Scientist: The target is a bacterial transcriptional regulator: MTVGRNLRPHNQKLRLRAVSDFTMSKKEIRELTKAELEVMQILWDKGEAFVSELLEAMPEPRPAYNTVSTIVRILEKKGVVGYTPVGKSHRYRPLVAKEAYTRSFMNSVMSNFFDNSLSQMVSFFCEKEDLSVRETERILAIAREAIEKKKGVGR

The starting minibinder is: NFKEAKEDIKKLFIFFPSNEPEAAEEVKEIRKELKEADPKEVKKIFKRLLKKFLPSFIKLILEYLN

Predicted complex (target, then binder):
């Protein structure tokens, strides 16, 4: 009975839900601790690394090797890093691009501080009491470039 | 969300330079203020942080707009 009942919209919704479950790990990406994000910064900069290389890139005082190893395993469980076995070691790499994390993080900032309003964000930078003329001109130039890029016109 | 707002402020320090002694001291003070902050104070702390680290925040804006 159920074997012959293959409704395409239903099956696509089920498959999309499975993909959405993986995409819903996005909340966990926003929930990275400071220590986890520090490790991610090193991985994004290097592209891939062993735990020993992560440790070497950390500022003094360095944490213990096992501390960094534990952090990387937590990141793996969160789906944010993957690895390739190399002998007895694991070579870790990010599974989430730095740009994707930054966009997710900035969405939270927009929601929490700017009411999801681009005009409020622009107004924040254009408040005369808080910014110099030079800083205001930089922000306006950046906004102008972004608008022209969206229009697809270089003029 | 008030709790997310506090966490967002703490995470901004990762995107901002932390090697400067003055920056490290400012971060320490902001963490103390954030612990007891109400929603109005959280927004004021956010503005102060962004003014101190404006070039770093502009980089985040550029990534967001792309």
């Amino acid at each position: 009975m159920t074997v012959g009942r293959n409704l395409r919209p239903h099956n696509q919704k089920l498959r999309l839900r499975a993909v959405s479950d993986f995409t819903m790990s996005k909340k966990e990406i926003r929930e990275l601790t400071k220590a986890e994000l520090e490790v991610m910064q090193i991985l994004w900069d290097k592209g891939e690394a062993f735990v020993s290389e992560l440790l070497e890139a950390m500022p003094e005082p360095r944490p213990a090797y096992n501390t960094v190893s534990t952090i990387v395993r937590i990141l793996e469980k969160k789906g944010v890093v993957g690895y390739t076995p190399v002998g007895k070691s694991h070579r870790y790499r990010p599974l989430v691009a730095k740009e994707a994390y930054t966009r997710s993080f900035m969405n939270s900032v927009m929601s929490n501080f700017f009411d999801n309003s681009l005009s409020q964000m622009v107004s924040f930078f254009c408040e005369k009491e808080d910014l110099s003329v030079r800083e205001t001109e930089r922000i306006l130039a950046i906004a102008r470039e972004a608008i022209e890029k969206k229009k697809g016109v270089g003029r | 969300n008030f709790k997310e707002a506090k966490e967002d402020i703490k995470k901004l320090f990762i995107f901002f330079p932390s090697n400067e002694p003055e920056a490290a001291e400012e971060v320490k003070e902001i963490r103390k203020e954030l612990k007891e902050a109400d929603p109005k104070e959280v927004k004021k702390i956010f503005k102060r942080l962004l003014k101190k680290f404006l070039p770093s925040f502009i980089k985040l804006i550029l990534e967001y707009l792309n």

Colleague: All structures and outcomes here are computed predictions, and real binding may differ.

Scientist: Does changing the binder's D to G at position 8, with N to I at position 66, raise binding?

Colleague: No, predicted binding falls sharply. In helix 1, D8 touches target F105 and V109 and hydrogen-bonds to S108 and N112, while the binder's terminal N66 makes a backbone hydrogen bond to target R103. The candidate has no reliable placement, and neither edit can be blamed alone. The starting design remains our reference, the best so far.

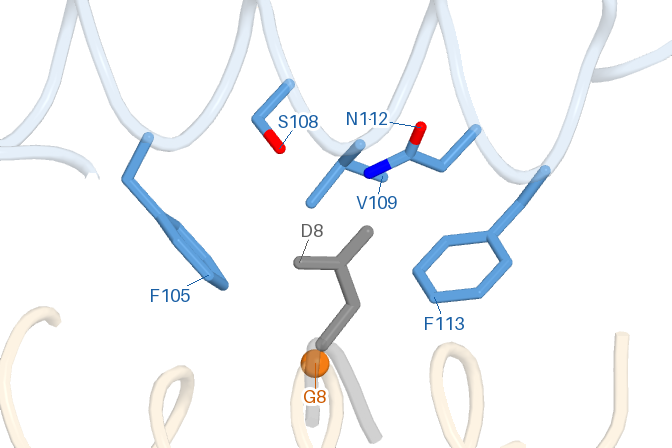
D to G at position 8, old side chain gray and new orange, with target F105, S108, V109 and N112 in blue. Each close-up shows one of several predicted models, with close polar atoms joined by dashes; the discussion ignores those that don't recur across predictions.

Scientist: Is F to W at position 46 favourable or unfavourable?

Colleague: Strongly unfavourable, as modelled. F46, in helix 3, sits against target V109, F113 and F114. The larger indole may not fit this hydrophobic patch, though its position is too uncertain to tell. F46 stays.

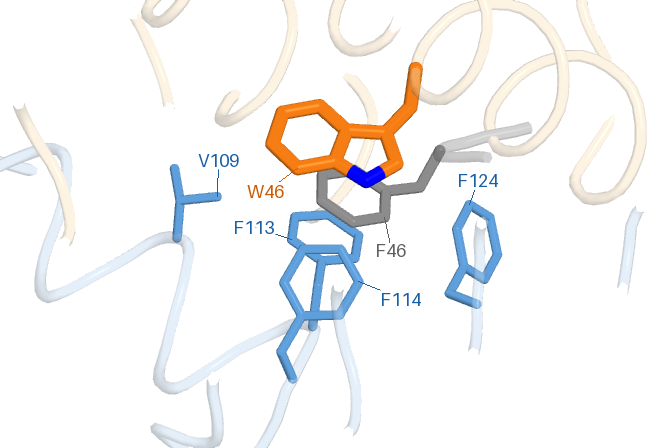
F to W at position 46, with target V109, F113, F114 and F124.

Scientist: How do D to Y at position 8 and I to A at position 58 affect affinity?

Colleague: Predicted affinity decreases, so both are dropped. Tyrosine replaces the hydrogen-bonding aspartate with a bulky ring, and alanine shortens a helix 4 side chain that touches target I142. Either could hurt, but the new contacts cannot be assigned reliably.

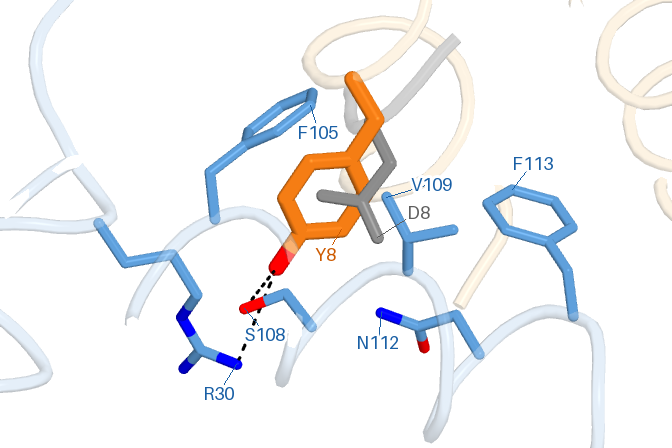
D to Y at position 8, with target F105, S108, V109 and N112.

Scientist: Would L to Q at position 12 leave binding unaffected?

Colleague: No, binding is expected to drop steeply. L12, in helix 1, rests on target F105. The candidate's placement is uncertain, but a polar amide plausibly suits that aromatic ring less well than leucine, which stays.

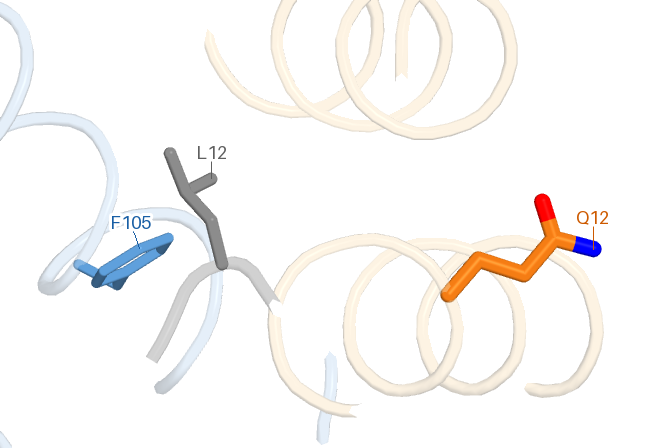
L to Q at position 12, laid onto the earlier design's pose, with target F105.

Scientist: If built, would a candidate with I to V at position 14 beat the reference?

Colleague: Most likely, yes, by a wide predicted margin. I14, in helix 1, contacts target L37 and Q41. Valine keeps those and adds target E38, while binder F15 gains target L37. Trimming a carbon may let the helices settle closer together. This becomes the reference.

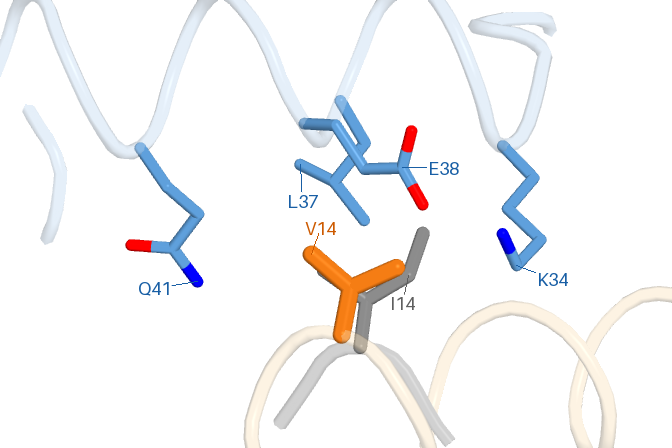
I to V at position 14, with target K34, L37, E38 and Q41.

Scientist: My budget only covers improvements. Does A to S at position 5 qualify?

Colleague: It doesn't; predicted binding is flat. Either small residue touches target F113 from helix 1, and the hydroxyl finds no new partner. Binder L62 loses target I142 without evident cost. A5 stays.

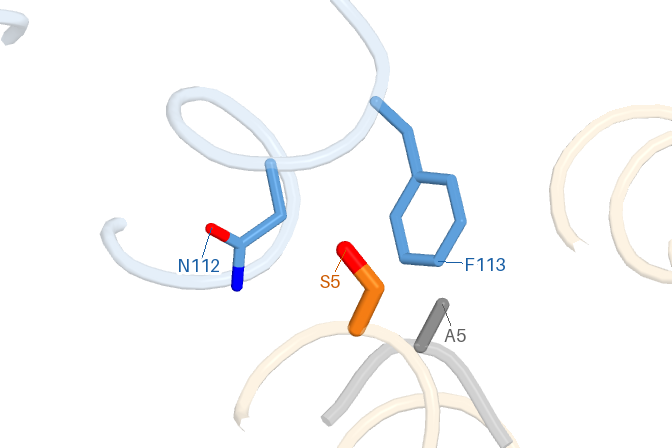
A to S at position 5, with target N112 and F113.

Scientist: Does K to H at position 11 raise binding?

Colleague: No, it lowers predicted binding. K11, in helix 1, lies against target L37 and F105 and hydrogen-bonds to the backbone of R30 and L32. Histidine adds target I29 but loses the R30 bond, and binder F15 loses target L37. Lysine's reach and charge may suit those backbone oxygens better, and it remains.

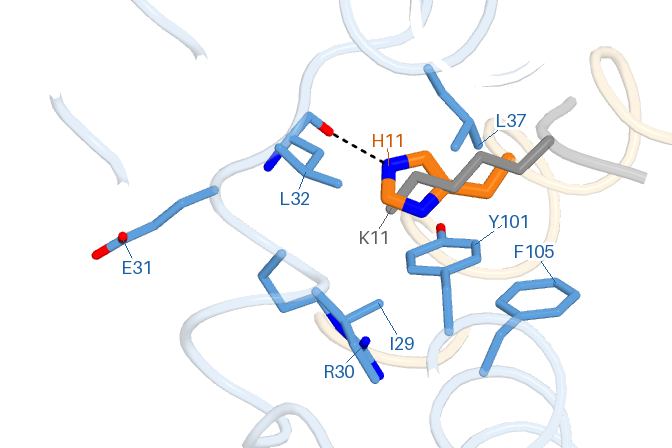
K to H at position 11, with target I29, R30, L32, L37 and F105.

Scientist: Is D to I at position 8, with I to L at position 61, favourable or unfavourable?

Colleague: Favourable in the prediction. I8 gives up aspartate's hydrogen bonds but keeps touching target F105, S108 and V109, and now nestles against N112 and F113. In helix 4, L61 meets target M121 just as isoleucine does. Binder V14 gains target K34 and binder I58 gains target I142, although binder E4 loses its salt bridge to target R30, and binder L50 leaves target F124.

Isoleucine plausibly suits the largely hydrophobic surface facing position 8, but the credit cannot be divided. Both edits enter the reference.

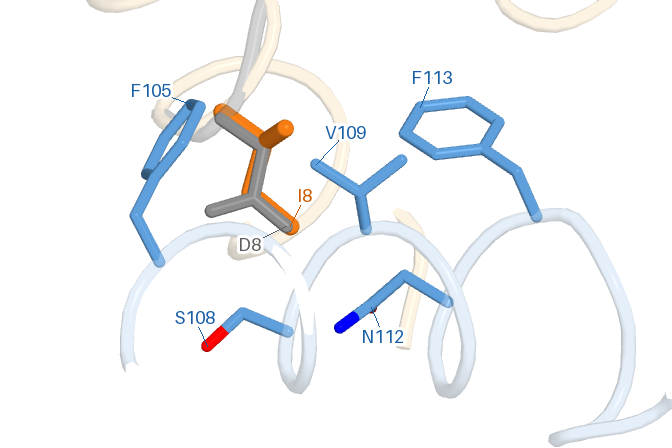
D to I at position 8, with target F105, S108, V109, N112 and F113.

Scientist: What does L to F at position 54 do to affinity?

Colleague: Computed affinity increases. L54, in helix 4, contacts target F125, E135 and I139; phenylalanine trades F125 for R138. Its broad ring may cover I139 and the carbon stems of the charged side chains better. F54 is carried forward.

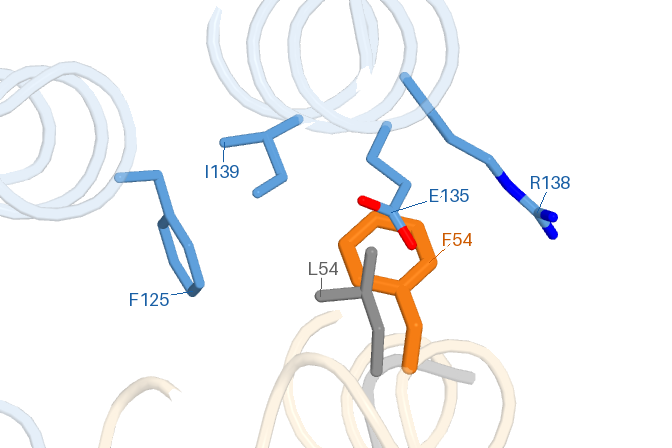
L to F at position 54, with target F125, E135, R138 and I139.

Scientist: Is it true that A to K at position 5 leaves binding unaffected?

Colleague: Yes, essentially, as modelled. Lysine keeps alanine's contact with target F113 and also reaches N112, apparently to little benefit. The reference stands.

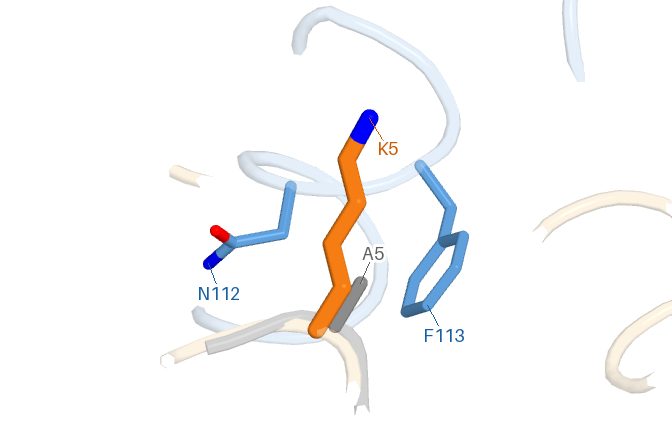
A to K at position 5, with target N112 and F113.

Scientist: Would A to K at position 5 together with K to M at position 43 beat the reference?

Colleague: Probably not; they are predicted to be even. K5 again adds target N112, while position 43, in helix 3, switches from target F124 to F113. Binder K47 gains target K128, binder K51 swaps its hydrogen bond to target D130's backbone for a salt bridge, and binder V14 loses target K34. These shifts may cancel. Neither edit is kept.

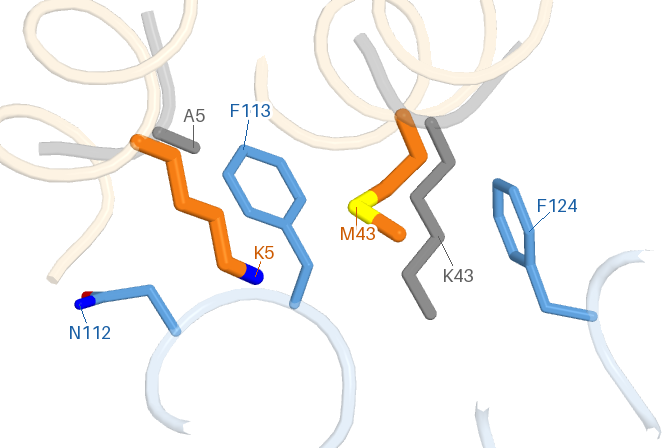
A to K at position 5 and K to M at position 43, with target N112, F113 and F124.

Scientist: Does L to I at position 60 earn a place in my budget?

Colleague: It doesn't; predicted binding goes down. Both residues touch target M106 from helix 4. Binder V14 and Y64 gain hydrogen bonds, but binder E63 loses its contact with target E99 and its salt bridge to R103. Branching nearer the backbone may disturb the local fit. L60 stays.

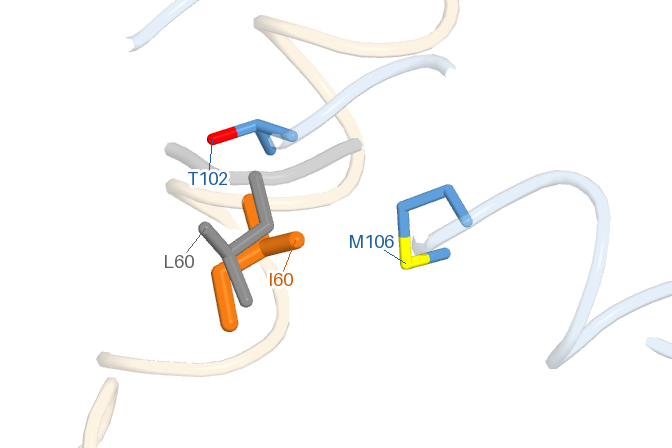
L to I at position 60, with target T102 and M106.

Scientist: On the current reference, does F to W at position 46 raise binding?

Colleague: No, modelled binding falls. Tryptophan retains target V109, F113 and F114 but loses F124. Among other shifts, binder L50 picks up target F124, and binder K51 loses its bond to target D130's backbone. As before, the larger ring may fit poorly, and F46 stays.

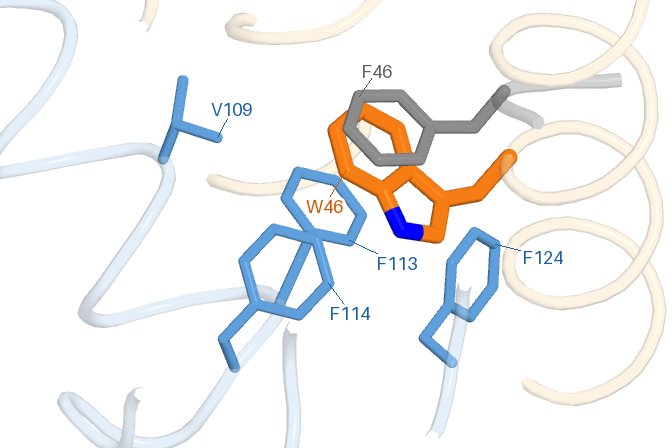
F to W at position 46, with target V109, F113, F114 and F124.

Scientist: Are F to M at position 15 and E to I at position 63 together favourable or unfavourable?

Colleague: Neither; the prediction looks neutral. In helix 1, M15 keeps phenylalanine's contacts with target L37, Y101 and F105 and adds T102. In helix 4, I63 still touches target E99 and T102, with a backbone hydrogen bond to R103 replacing the salt bridge. Added packing may offset that loss. Neither edit is adopted.

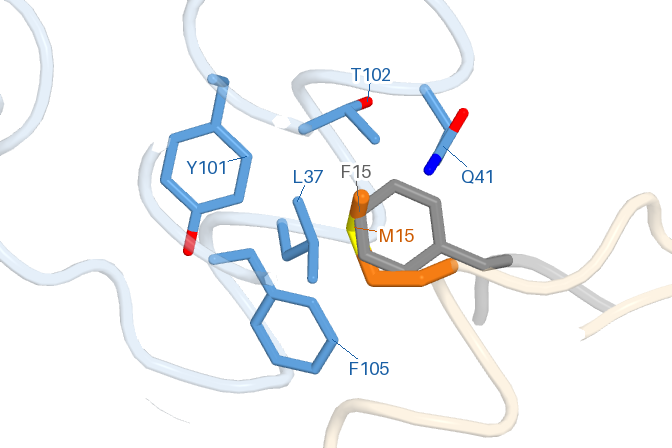
F to M at position 15, with target L37, Y101, T102 and F105.

Scientist: How does affinity respond to A to K at position 5 with F to M at position 15?

Colleague: There is no discernible predicted effect. K5 adds target N112, M15 preserves the contacts with target L37, Y101 and F105, and binder V14 loses target Q41. Flexible, hydrophobic methionine seems an adequate substitute for the ring, but the reference is unchanged.

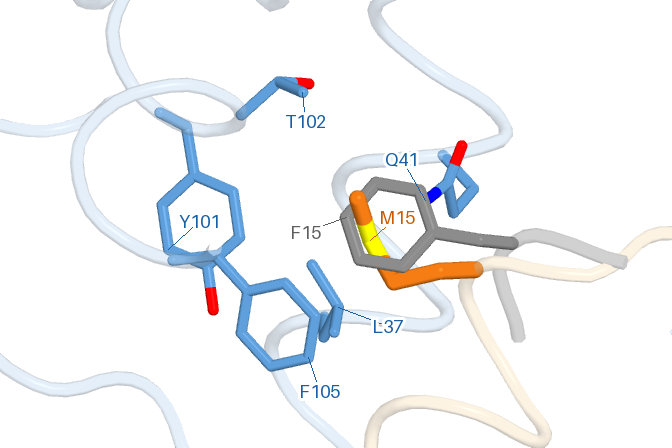
F to M at position 15, with target L37, Q41, Y101 and F105.

Scientist: Would K to R at position 43 leave binding unaffected?

Colleague: Yes, it is expected to stay about level. Both long, positively charged side chains lean on target F124, and arginine finds no additional partner. K43 stays.

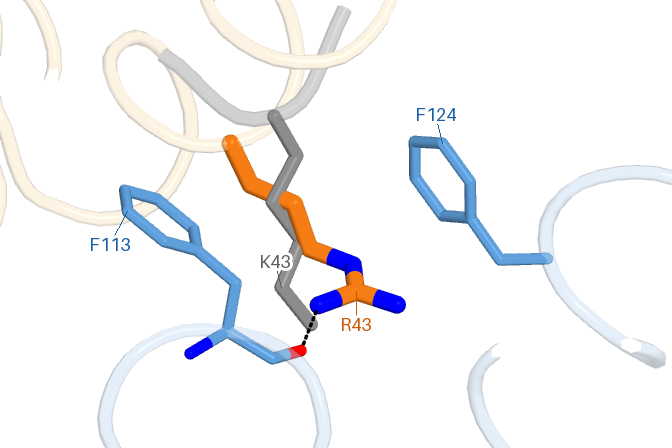
K to R at position 43, with target F113 and F124.

Scientist: Which design is best overall?

Colleague: The one carrying I to V at position 14, D to I at position 8, I to L at position 61 and L to F at position 54. It is predicted to bind far better than the start, with a confidently modelled interface: NFKEAKEIIKKLFVFFPSNEPEAAEEVKEIRKELKEADPKEVKKIFKRLLKKFFPSFIKLLLEYLN

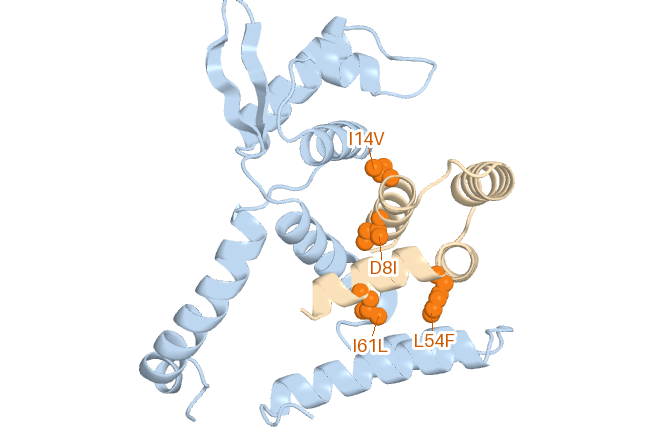
The final complex, target pale blue and binder pale orange, with side chains that differ from the start as orange spheres.

Scientist: What does this target want from a binder?

Colleague: The predictions favour well-sized hydrophobic side chains. In binder helix 1, that means small V14 against target L37, E38 and Q41, L12 on target F105, and F or probably M at position 15. I8, spanning target F105 to F113, is favoured in combination with binder L61. Binder K11 supplies polar reach to the target backbone.

In binder helix 3, F46 fits target V109, F113, F114 and F124. In helix 4, the predictions favour aromatic F54 against target E135, R138 and I139, and leucine at position 60 against target M106. Binder F57 and Y64 also contact that methionine, though neither is varied here.

Binder positions 5 and 43 tolerate the edits tried without benefiting. The predictions argue against tryptophan at 46, glutamine at 12, histidine at 11 and isoleucine at 60. Glycine and tyrosine at 8 are suspect too, although each appears only alongside another edit.